# Editing a nanobody against a Flavobacteriaceae lipocalin-like protein

Target sequence: MLITAQEKECFDIKNGKFKYLDSQSNEFIVKRIDSIQVDSCTTVNFVYHSKIHWKSECEYEMTVFKVNDSLYNQILGNVFEFKIMSIENNKIKLKTKTVNKKREMEYIMNILD

Starting nanobody sequence: QVQLQESGGGLVQAGGSLRLSCAASGNTENINAMGWYRQAPGKEREFVASIDSDGDPYYADSVKGRFTISRDNAKNTVYLQMNSLKPEDTAVYYCAVLTDGSSGNSPYSVYWGQGTQVTVSS

Structure prediction before any mutation:
């Protein structure tokens, strides 16, 4: 069963540009094209690249495969599972967990044009 | 949440030494990397040195051979030993920590210290 948003469906956000804030209000800009996602922090020189594997219409797995600085090498290979809960008013509400820790987190990505 | 406490800055003559410390407390089990950035007046913040969870150090070219980063795993503390200091090293030095966002709003979070001033007089 899909979590229905009045404006967009999960298929519509397989590609695009988004943004989110971390818990310290650092902004991340997200670009997703052809199953590759790039997350770029705007406050520090931290950029990571992930492969996106869609498990169902509204669920995907993200695997980090590249970082912009060897400082961040420890995150290579990390896997996240996401479930899209809603898409409303250009906001994507997501549930996620780090596979290794099985903790669930919830965050919001804003859709950018 | 992670709290960072920096110390060890100050005024020193060229050729001298300082040792910076940054102690992390709180939810420290999710720390991936710890490091140092610096910002001189009118300039962009720049990378100085970092140490990953395996203890492998990384340095900017401008500080290689003069600065040494290390960590004390028991205290969750990173140290920057700065030797052969030059006036060009004058800056506010910031501790930075990358964490898993297990309690946050994102896959990864960056935490910053308040900064500590290092002034190298000629």
């Amino acid at each position: 069963m899909l979590i229905t948003a009045q404006e967009k469906e999960c298929f519509d956000i397989k590609n695009g540009k988004f943004k989110y804030l971390d818990s310290q209000s650092n902004e991340f800009i997200v670009k997703r094209i052809d199953s590759i996602q790039v997350d770029s922090c705007t406050t520090v020189n931290f950029v990571y690249h992930s492969k996106i594997h869609w498990k169902s219409e509204c669920e995907y797995e993200m695997t980090v495969f590249k970082v912009n600085d060897s400082l961040y090498n420890q995150i290579l290979g990390n896997v996240f599972e996401f479930k899209i809960m809603s898409i409303e008013n250009n906001k994507i509400k997501l549930k996620t967990k780090t596979v290794n820790k099985k903790r669930e987190m919830e965050y919001i990505m804003n859709i950018l044009d | 949440q992670v709290q960072l406490q920096e110390s060890g800055g100050g005024l020193v003559q060229a050729g001298g030494s300082l040792r910076l410390s940054c102690a992390a407390s709180g939810n420290t089990e999710n720390i991936n990397a710890m490091g140092w950035y610096r910002q001189a007046p009118g300039k962009e913040r720049e990378f100085v040195a970092s140490i990953d969870s395996d203890g492998d150090p990384y340095y900017a070219d401008s500080v290689k051979g003069r600065f040494t980063i290390s960590r004390d795993n028991a205290k969750n503390t990173v140290y920057l030993q700065m030797n052969s200091l030059k006036p060009e090293d004058t800056a506010v030095y910031y501790c930075a920590v990358l964490t898993d966002g297990s309690s946050g709003n994102s896959p990864y979070s960056v935490y910053w210290g308040q900064g500590t001033q290092v002034t190298v007089s000629s």

The target is a lipocalin-like protein from Flavobacteriaceae, or possibly one domain of it. All structures and binding effects described here come from computation, and none is a laboratory measurement. Residues are numbered sequentially along each chain, without an antibody numbering scheme.

The site combines a helical stretch of the target (S70 to I75), strands bearing aromatic residues (Y20, F46, Y48, F80, F82, Y107), and a polar edge (D22, S23, Q24). The starting binder lays CDR3 across the aromatics and the edge, while CDR1 and CDR2 meet the helical stretch. Each step edits the template, meaning the best design so far, and is compared with it.

## 1. S106->H

With S106->H introduced, the binder's predicted affinity falls. In CDR3, the serine packs against target Y20 and D22. Histidine leaves D22, hydrogen-bonds to target Y20 and Y48, and reaches target Y107. Although new contacts also form elsewhere, binder P107, L98 and Y58 each lose a packing partner, so the larger ring may cost its neighbours more than it contributes. The template is unchanged.

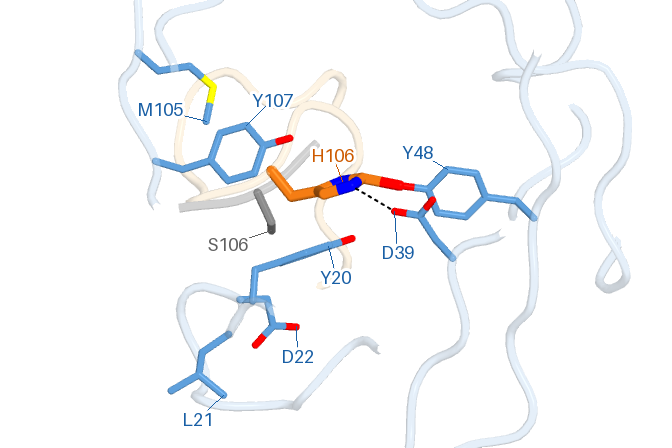
S106->H near target Y20, D22, Y48 and Y107, with the old side chain gray, the new one orange and target residues blue. Only one of the repeated predictions is pictured each time, with dashes for its possible hydrogen bonds; only those that persist from model to model count as bonds in the text.

## 2. N32->L, D54->Y, L98->A, P107->L

Calculations indicate that N32->L, D54->Y, L98->A and P107->L together disfavor complex formation. The variant has no reliable pose. In the template, binder N32 and D54 graze target Q74, L98 packs on target F46 and Y72, and P107 on target Y20, F80 and Y107. Shortening L98 could remove hydrophobic support, but the four effects cannot be separated. The set is dropped.

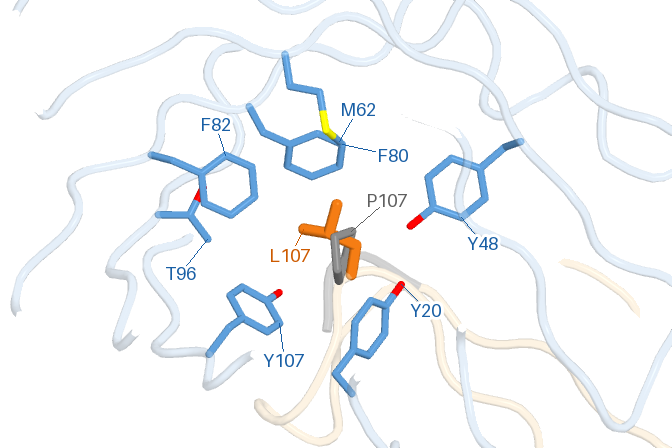
P107->L among target Y20, F80, F82 and Y107.

## 3. S50->Y, G101->W, P107->M, Y111->H

The predicted affinity of the variant with S50->Y, G101->W, P107->M and Y111->H decreases sharply. Its placement on the target is uncertain. Two small binder residues, S50 against target L71 and G101 near target M105, become bulky aromatics, while the residues meeting the aromatic patch and target Q24 also change. Crowding is a plausible but unproven cause, and none of the edits is kept.

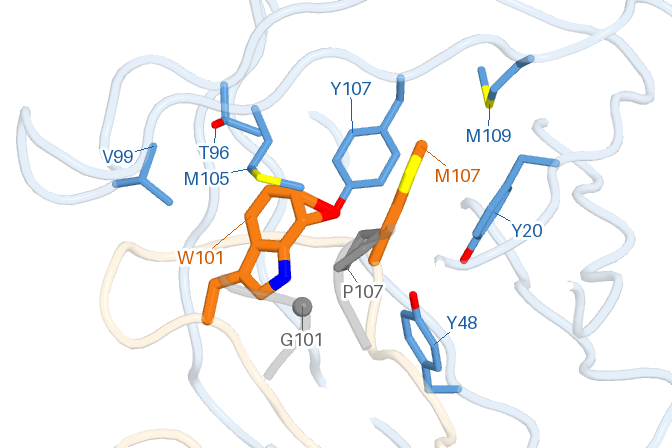
P107->M and G101->W with target Y20, Y48, M105 and Y107.

## 4. S109->D

With S109->D introduced, computed affinity holds steady. The CDR3 serine packs on target D22. Aspartate adds hydrogen bonds to target S23, including its backbone, but places a negative charge beside D22. Attraction and repulsion may roughly cancel, and the template retains serine.

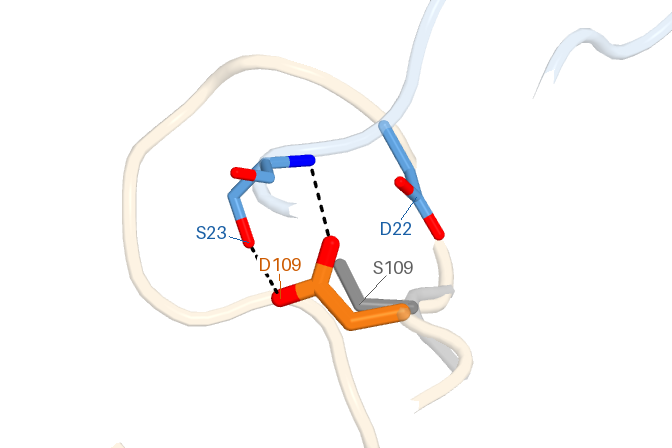
S109->D beside target D22 and S23.

## 5. Y58->M

Calculations indicate that Y58->M disfavors binding. The CDR2 tyrosine rests on target S70 and L71, whereas methionine only skims target S70 and N73. Binder A33 also loses its packing on L71. A broad, rigid ring probably covers this helical surface better than a flexible chain, and tyrosine stays.

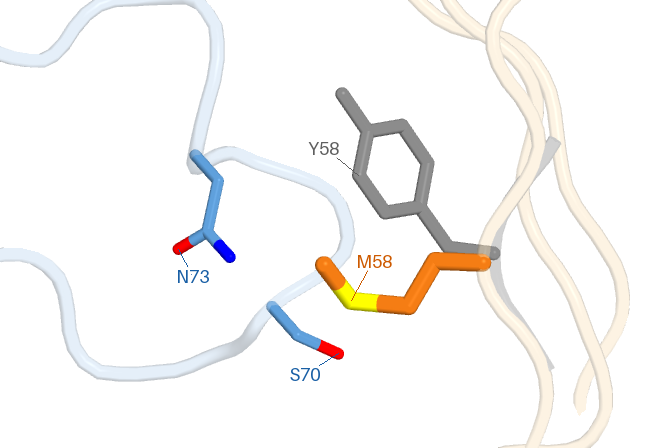
Y58->M near target S70 and N73, with the old binder laid onto the new pose.

## 6. S109->T

The S109->T variant's predicted affinity increases. Threonine preserves the serine's packing on target D22 and extends it to target Q24. It keeps a hydroxyl and adds a methyl group, apparently covering more of the polar edge without the charge that aspartate brings. This variant becomes the template.

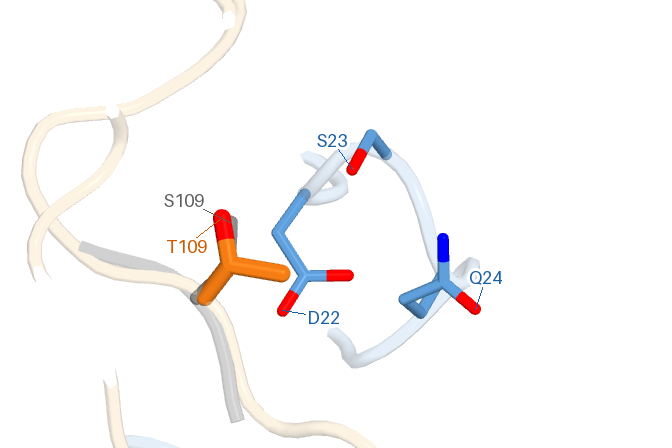
S109->T beside target D22, S23 and Q24.

## 7. P107->L

With P107->L introduced alone, predicted affinity rises. In the current template, this CDR3 proline packs on target Y20, M62, F80 and Y107. Leucine keeps F80 and Y107 and exchanges the others for target F82, suggesting that its longer hydrophobic side chain fits the aromatic patch better.

Elsewhere, binder V110 loses backbone hydrogen bonds to target D22 and N26. Binder Q1 now bonds to the target S23 backbone, Y37 bonds to target D69, and N32 packs on target Q74. The edit is carried forward. It also appears in step 2, which shows how a group can conceal a useful edit.

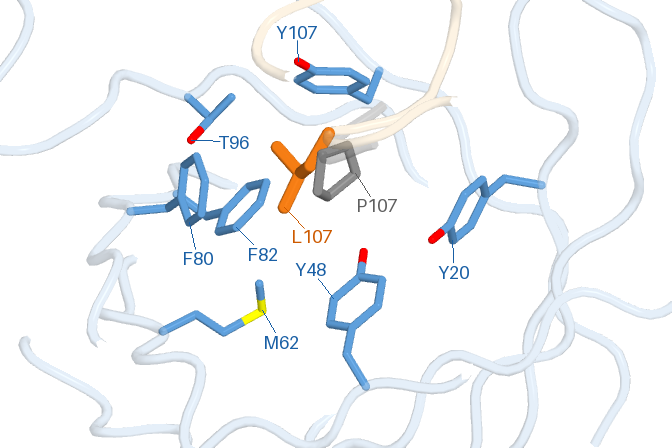
P107->L with target Y20, M62, F80, F82 and Y107.

## 8. G35->V

Calculations indicate that G35->V strongly disfavors complex formation. Both residues make only marginal contact with target L71, so direct contacts do not explain the result. The Q1, N32 and Y37 contacts that the binder gains in step 7 disappear. A branched side chain at the end of CDR1 may disturb the nanobody's own packing, and glycine is retained.

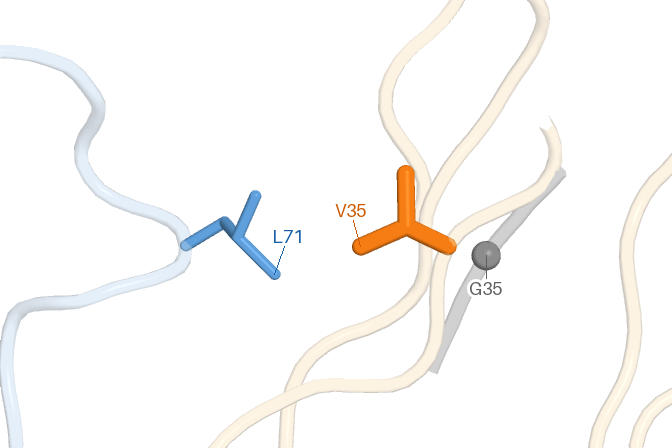
G35->V near target L71, with the old binder laid onto the new pose.

## 9. S102->G, S106->Q, Y108->H, Y111->R

The computed affinity of the variant with S102->G, S106->Q, Y108->H and Y111->R decreases greatly. No dependable pose emerges. Of these CDR3 residues, Y108 is the most engaged in the template, packing on target F46, Y48, I75 and F80 and hydrogen-bonding to target N78. The smaller, more polar histidine may serve that pocket poorly, although S106 and Y111 also hold contacts along the polar edge. The set is discarded.

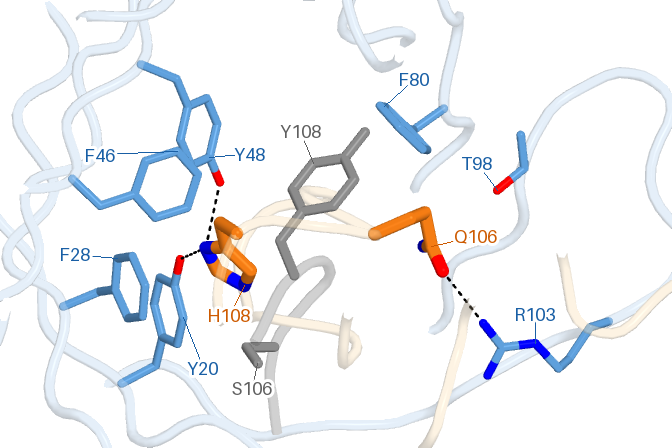
Y108->H and S106->Q with target Y20, F46, Y48 and F80.

## 10. A33->V, Y58->P, L98->I, L107->I

With A33->V, Y58->P, L98->I and L107->I introduced, predicted affinity falls steeply. The pose shifts. Binder V33 adds target Y72 to its contact with L71, P58 trades target S70 and N73 for L71, and I98 keeps target F46 and Y72. Binder I107 holds target F80 and F82 but loses target Y107, and binder Y37 leaves target D69. Hydrophobic character alone seems insufficient when shape changes, though no single edit can be blamed. The template stands.

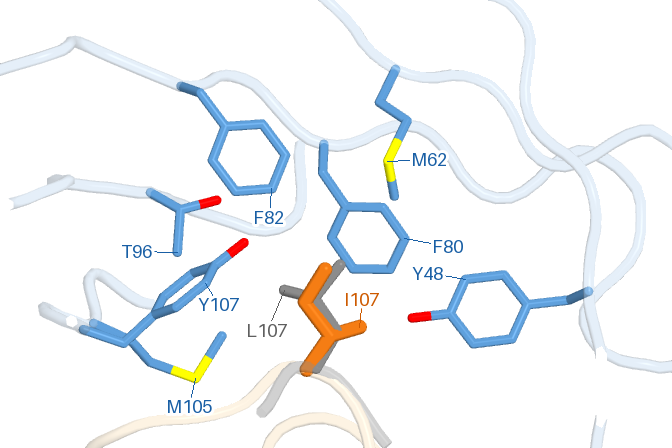
L107->I among target F80, F82 and Y107.

## 11. S102->P

Calculations indicate that S102->P disfavors binding. The serine only brushes target M105 and Y107, while proline packs on M105, and binder Q1 loses its bond to target S23. These small changes offer little explanation, but proline may restrict the CDR3 backbone unfavorably. Serine stays.

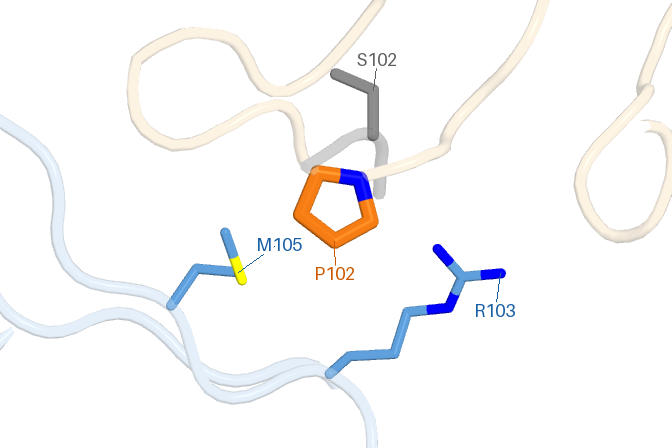
S102->P near target R103 and M105.

## 12. G35->W, S53->T, N105->W, Y108->E

The predicted affinity of the variant with G35->W, S53->T, N105->W and Y108->E decreases markedly. The complex cannot be modelled with confidence. Glutamate puts a charge where binder Y108 occupies a largely hydrophobic pocket, and tryptophan adds bulk at position 35, where even valine is unfavorable. Either could suffice. Binder S53, which hydrogen-bonds to target Q74, and the lightly engaged N105 change as well. None of these edits is retained.

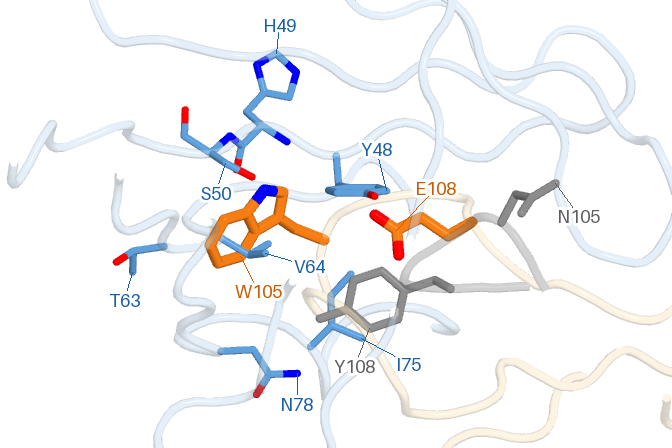
Y108->E and N105->W with target Y48, V64, I75 and N78, the variant laid onto the template's pose.

## 13. S103->T

With S103->T introduced, predicted affinity holds steady. Serine and threonine both sit at the fringe of the interface, scarcely meeting target M105, so the added methyl has little to pack against. Binder Q1 again loses its bond to target S23, which suggests that this bond matters little. The template is unchanged.

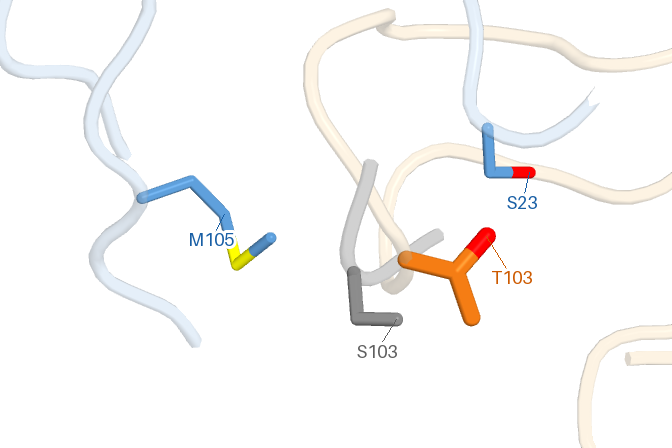
S103->T with target S23 and M105.

## 14. N32->L, D54->Y, D100->E, S103->D

Calculations indicate that N32->L, D54->Y, D100->E and S103->D together favor complex formation. In CDR1, leucine maintains the asparagine's packing on target Q74. In CDR2, tyrosine also packs on Q74, where aspartate has no stable contact. Binder D100 only grazes target R103 in this template, whereas the longer glutamate forms a salt bridge with target K101. Binder D103 remains peripheral, and binder N105 gains packing on target D22 and S23.

Better coverage of Q74 and the charge pairing are both plausible contributors, but neither is isolated. All four edits enter the template.

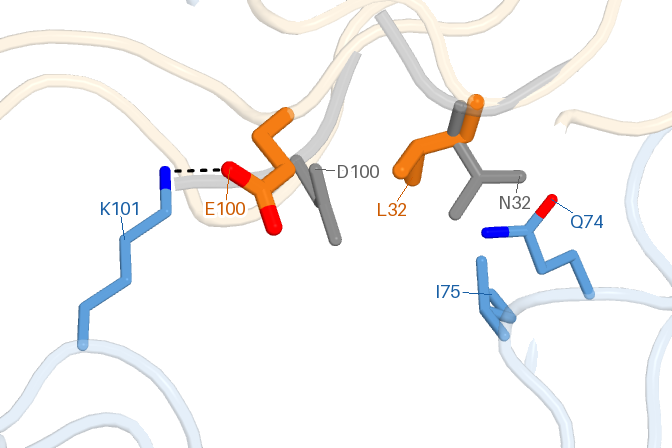
N32->L and D100->E with target Q74, I75 and K101.

## 15. L32->A, L98->F, N105->D, L107->Y

The computed affinity of the variant with L32->A, L98->F, N105->D and L107->Y decreases substantially. Binder A32 still meets target Q74, F98 adds target I75, and the new tyrosine at 107 adds target Y48, M62 and M105. Binder D105 replaces packing on target D22 and S23 with a hydrogen bond to S23, and binder Y37 loses target D69. The larger rings touch more of the target yet may overfill the site, and the new acid may be unwelcome near D22. The set is dropped.

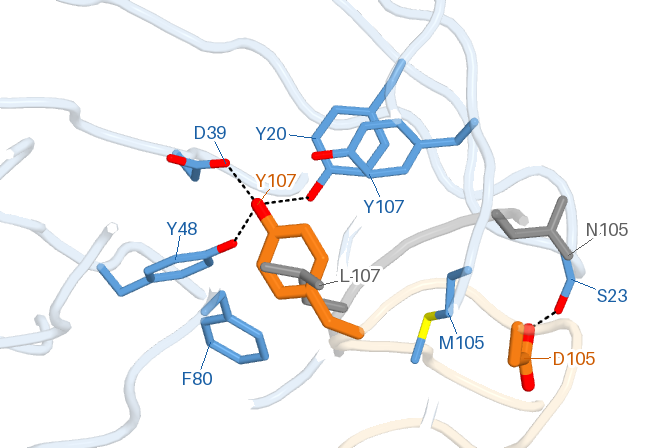
L107->Y and N105->D with target S23, Y48, F80, M105 and Y107.

## 16. S106->D

With S106->D introduced, predicted affinity falls sharply. Aspartate gives up the serine's packing on target Y20 and hydrogen-bonds to target S23, but sits close to the like charge of target D22. Binder N105 also loses D22 and S23, finding other partners. Repulsion probably contributes. Since histidine is unfavorable here too, the position seems to suit a small, neutral residue, and serine stays.

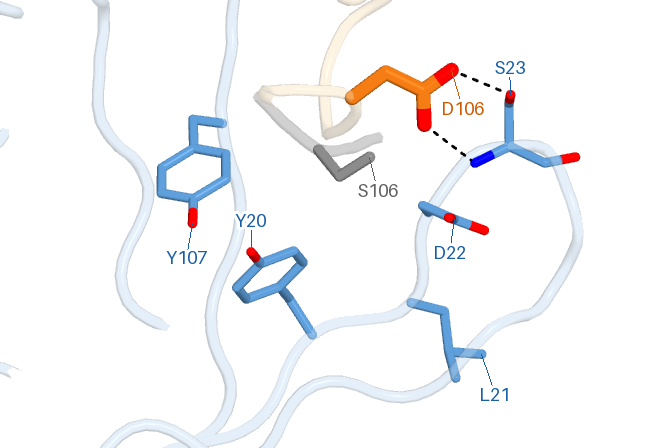
S106->D near target Y20, D22 and S23.

## 17. L32->N, Y54->D, E100->D, T109->Y

Calculations indicate that L32->N, Y54->D, E100->D and T109->Y together strongly disfavor binding. The first three reverse edits from step 14. Binder positions 32 and 54 largely release target Q74, although D100 still forms a salt bridge with target K101. Binder Y109 packs on target D22 and N26 and bonds to N26, losing the threonine's hydrogen bonds to D22 and Q24. Lost coverage of Q74 and extra bulk at the polar edge may both contribute. The template is retained.

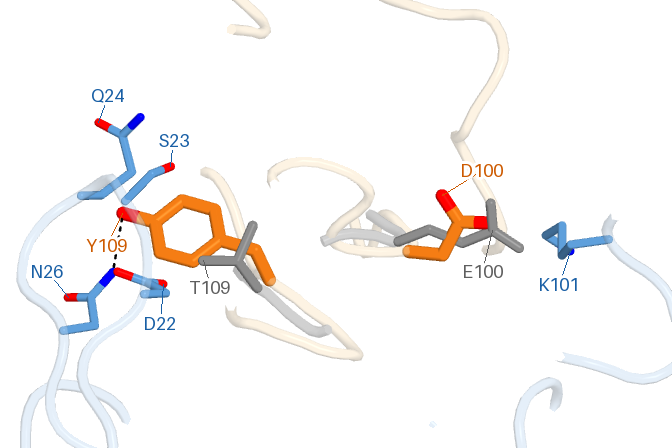
T109->Y and E100->D with target D22, Q24, N26 and K101.

## The resulting design

The best design is the template from step 14, carrying N32->L, D54->Y, D100->E, S103->D, P107->L and S109->T. Its predicted binding is far better than that of the starting nanobody, and its interface is modelled with confidence.

Final sequence: QVQLQESGGGLVQAGGSLRLSCAASGNTENILAMGWYRQAPGKEREFVASIDSYGDPYYADSVKGRFTISRDNAKNTVYLQMNSLKPEDTAVYYCAVLTEGSDGNSLYTVYWGQGTQVTVSS

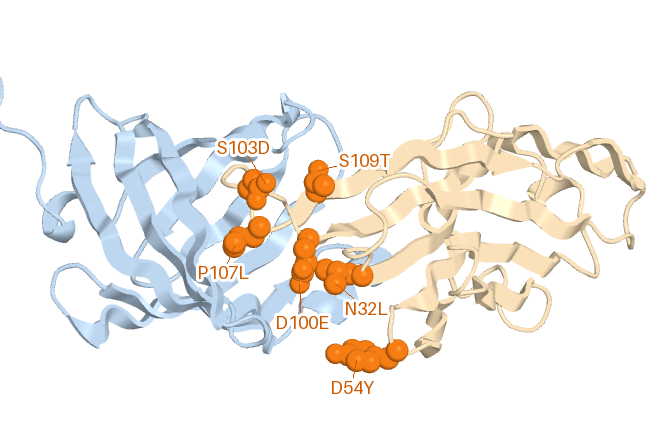
The final complex, with the target pale blue, the binder pale orange and side chains that differ from the start as orange spheres.

## What the target wants from a binder

The predictions favor a hydrophobic CDR3 core, with leucine at binder 107 against target F80, F82 and Y107. Binder Y108 fills the neighbouring pocket and bonds to target N78, while binder L98 covers target F46 and Y72. These last two are present in every template, though neither is edited alone.

Along target D22 to Q24, the calculations favor small, neutral hydroxyl residues: serine at binder 106 and threonine at 109. On the helical stretch, they favor tyrosine at binder 58, with S53 hydrogen-bonding to target Q74. Binder L32 and Y54 around Q74, and an acid at 100 facing target K101, are supported only as part of a group.

The predictions argue against histidine or aspartate at binder 106, methionine at 58, proline at 102 and added bulk at 35. An acid near target D22 is at best neutral, and additional contacts do not reliably improve predicted affinity when they disturb those already in place.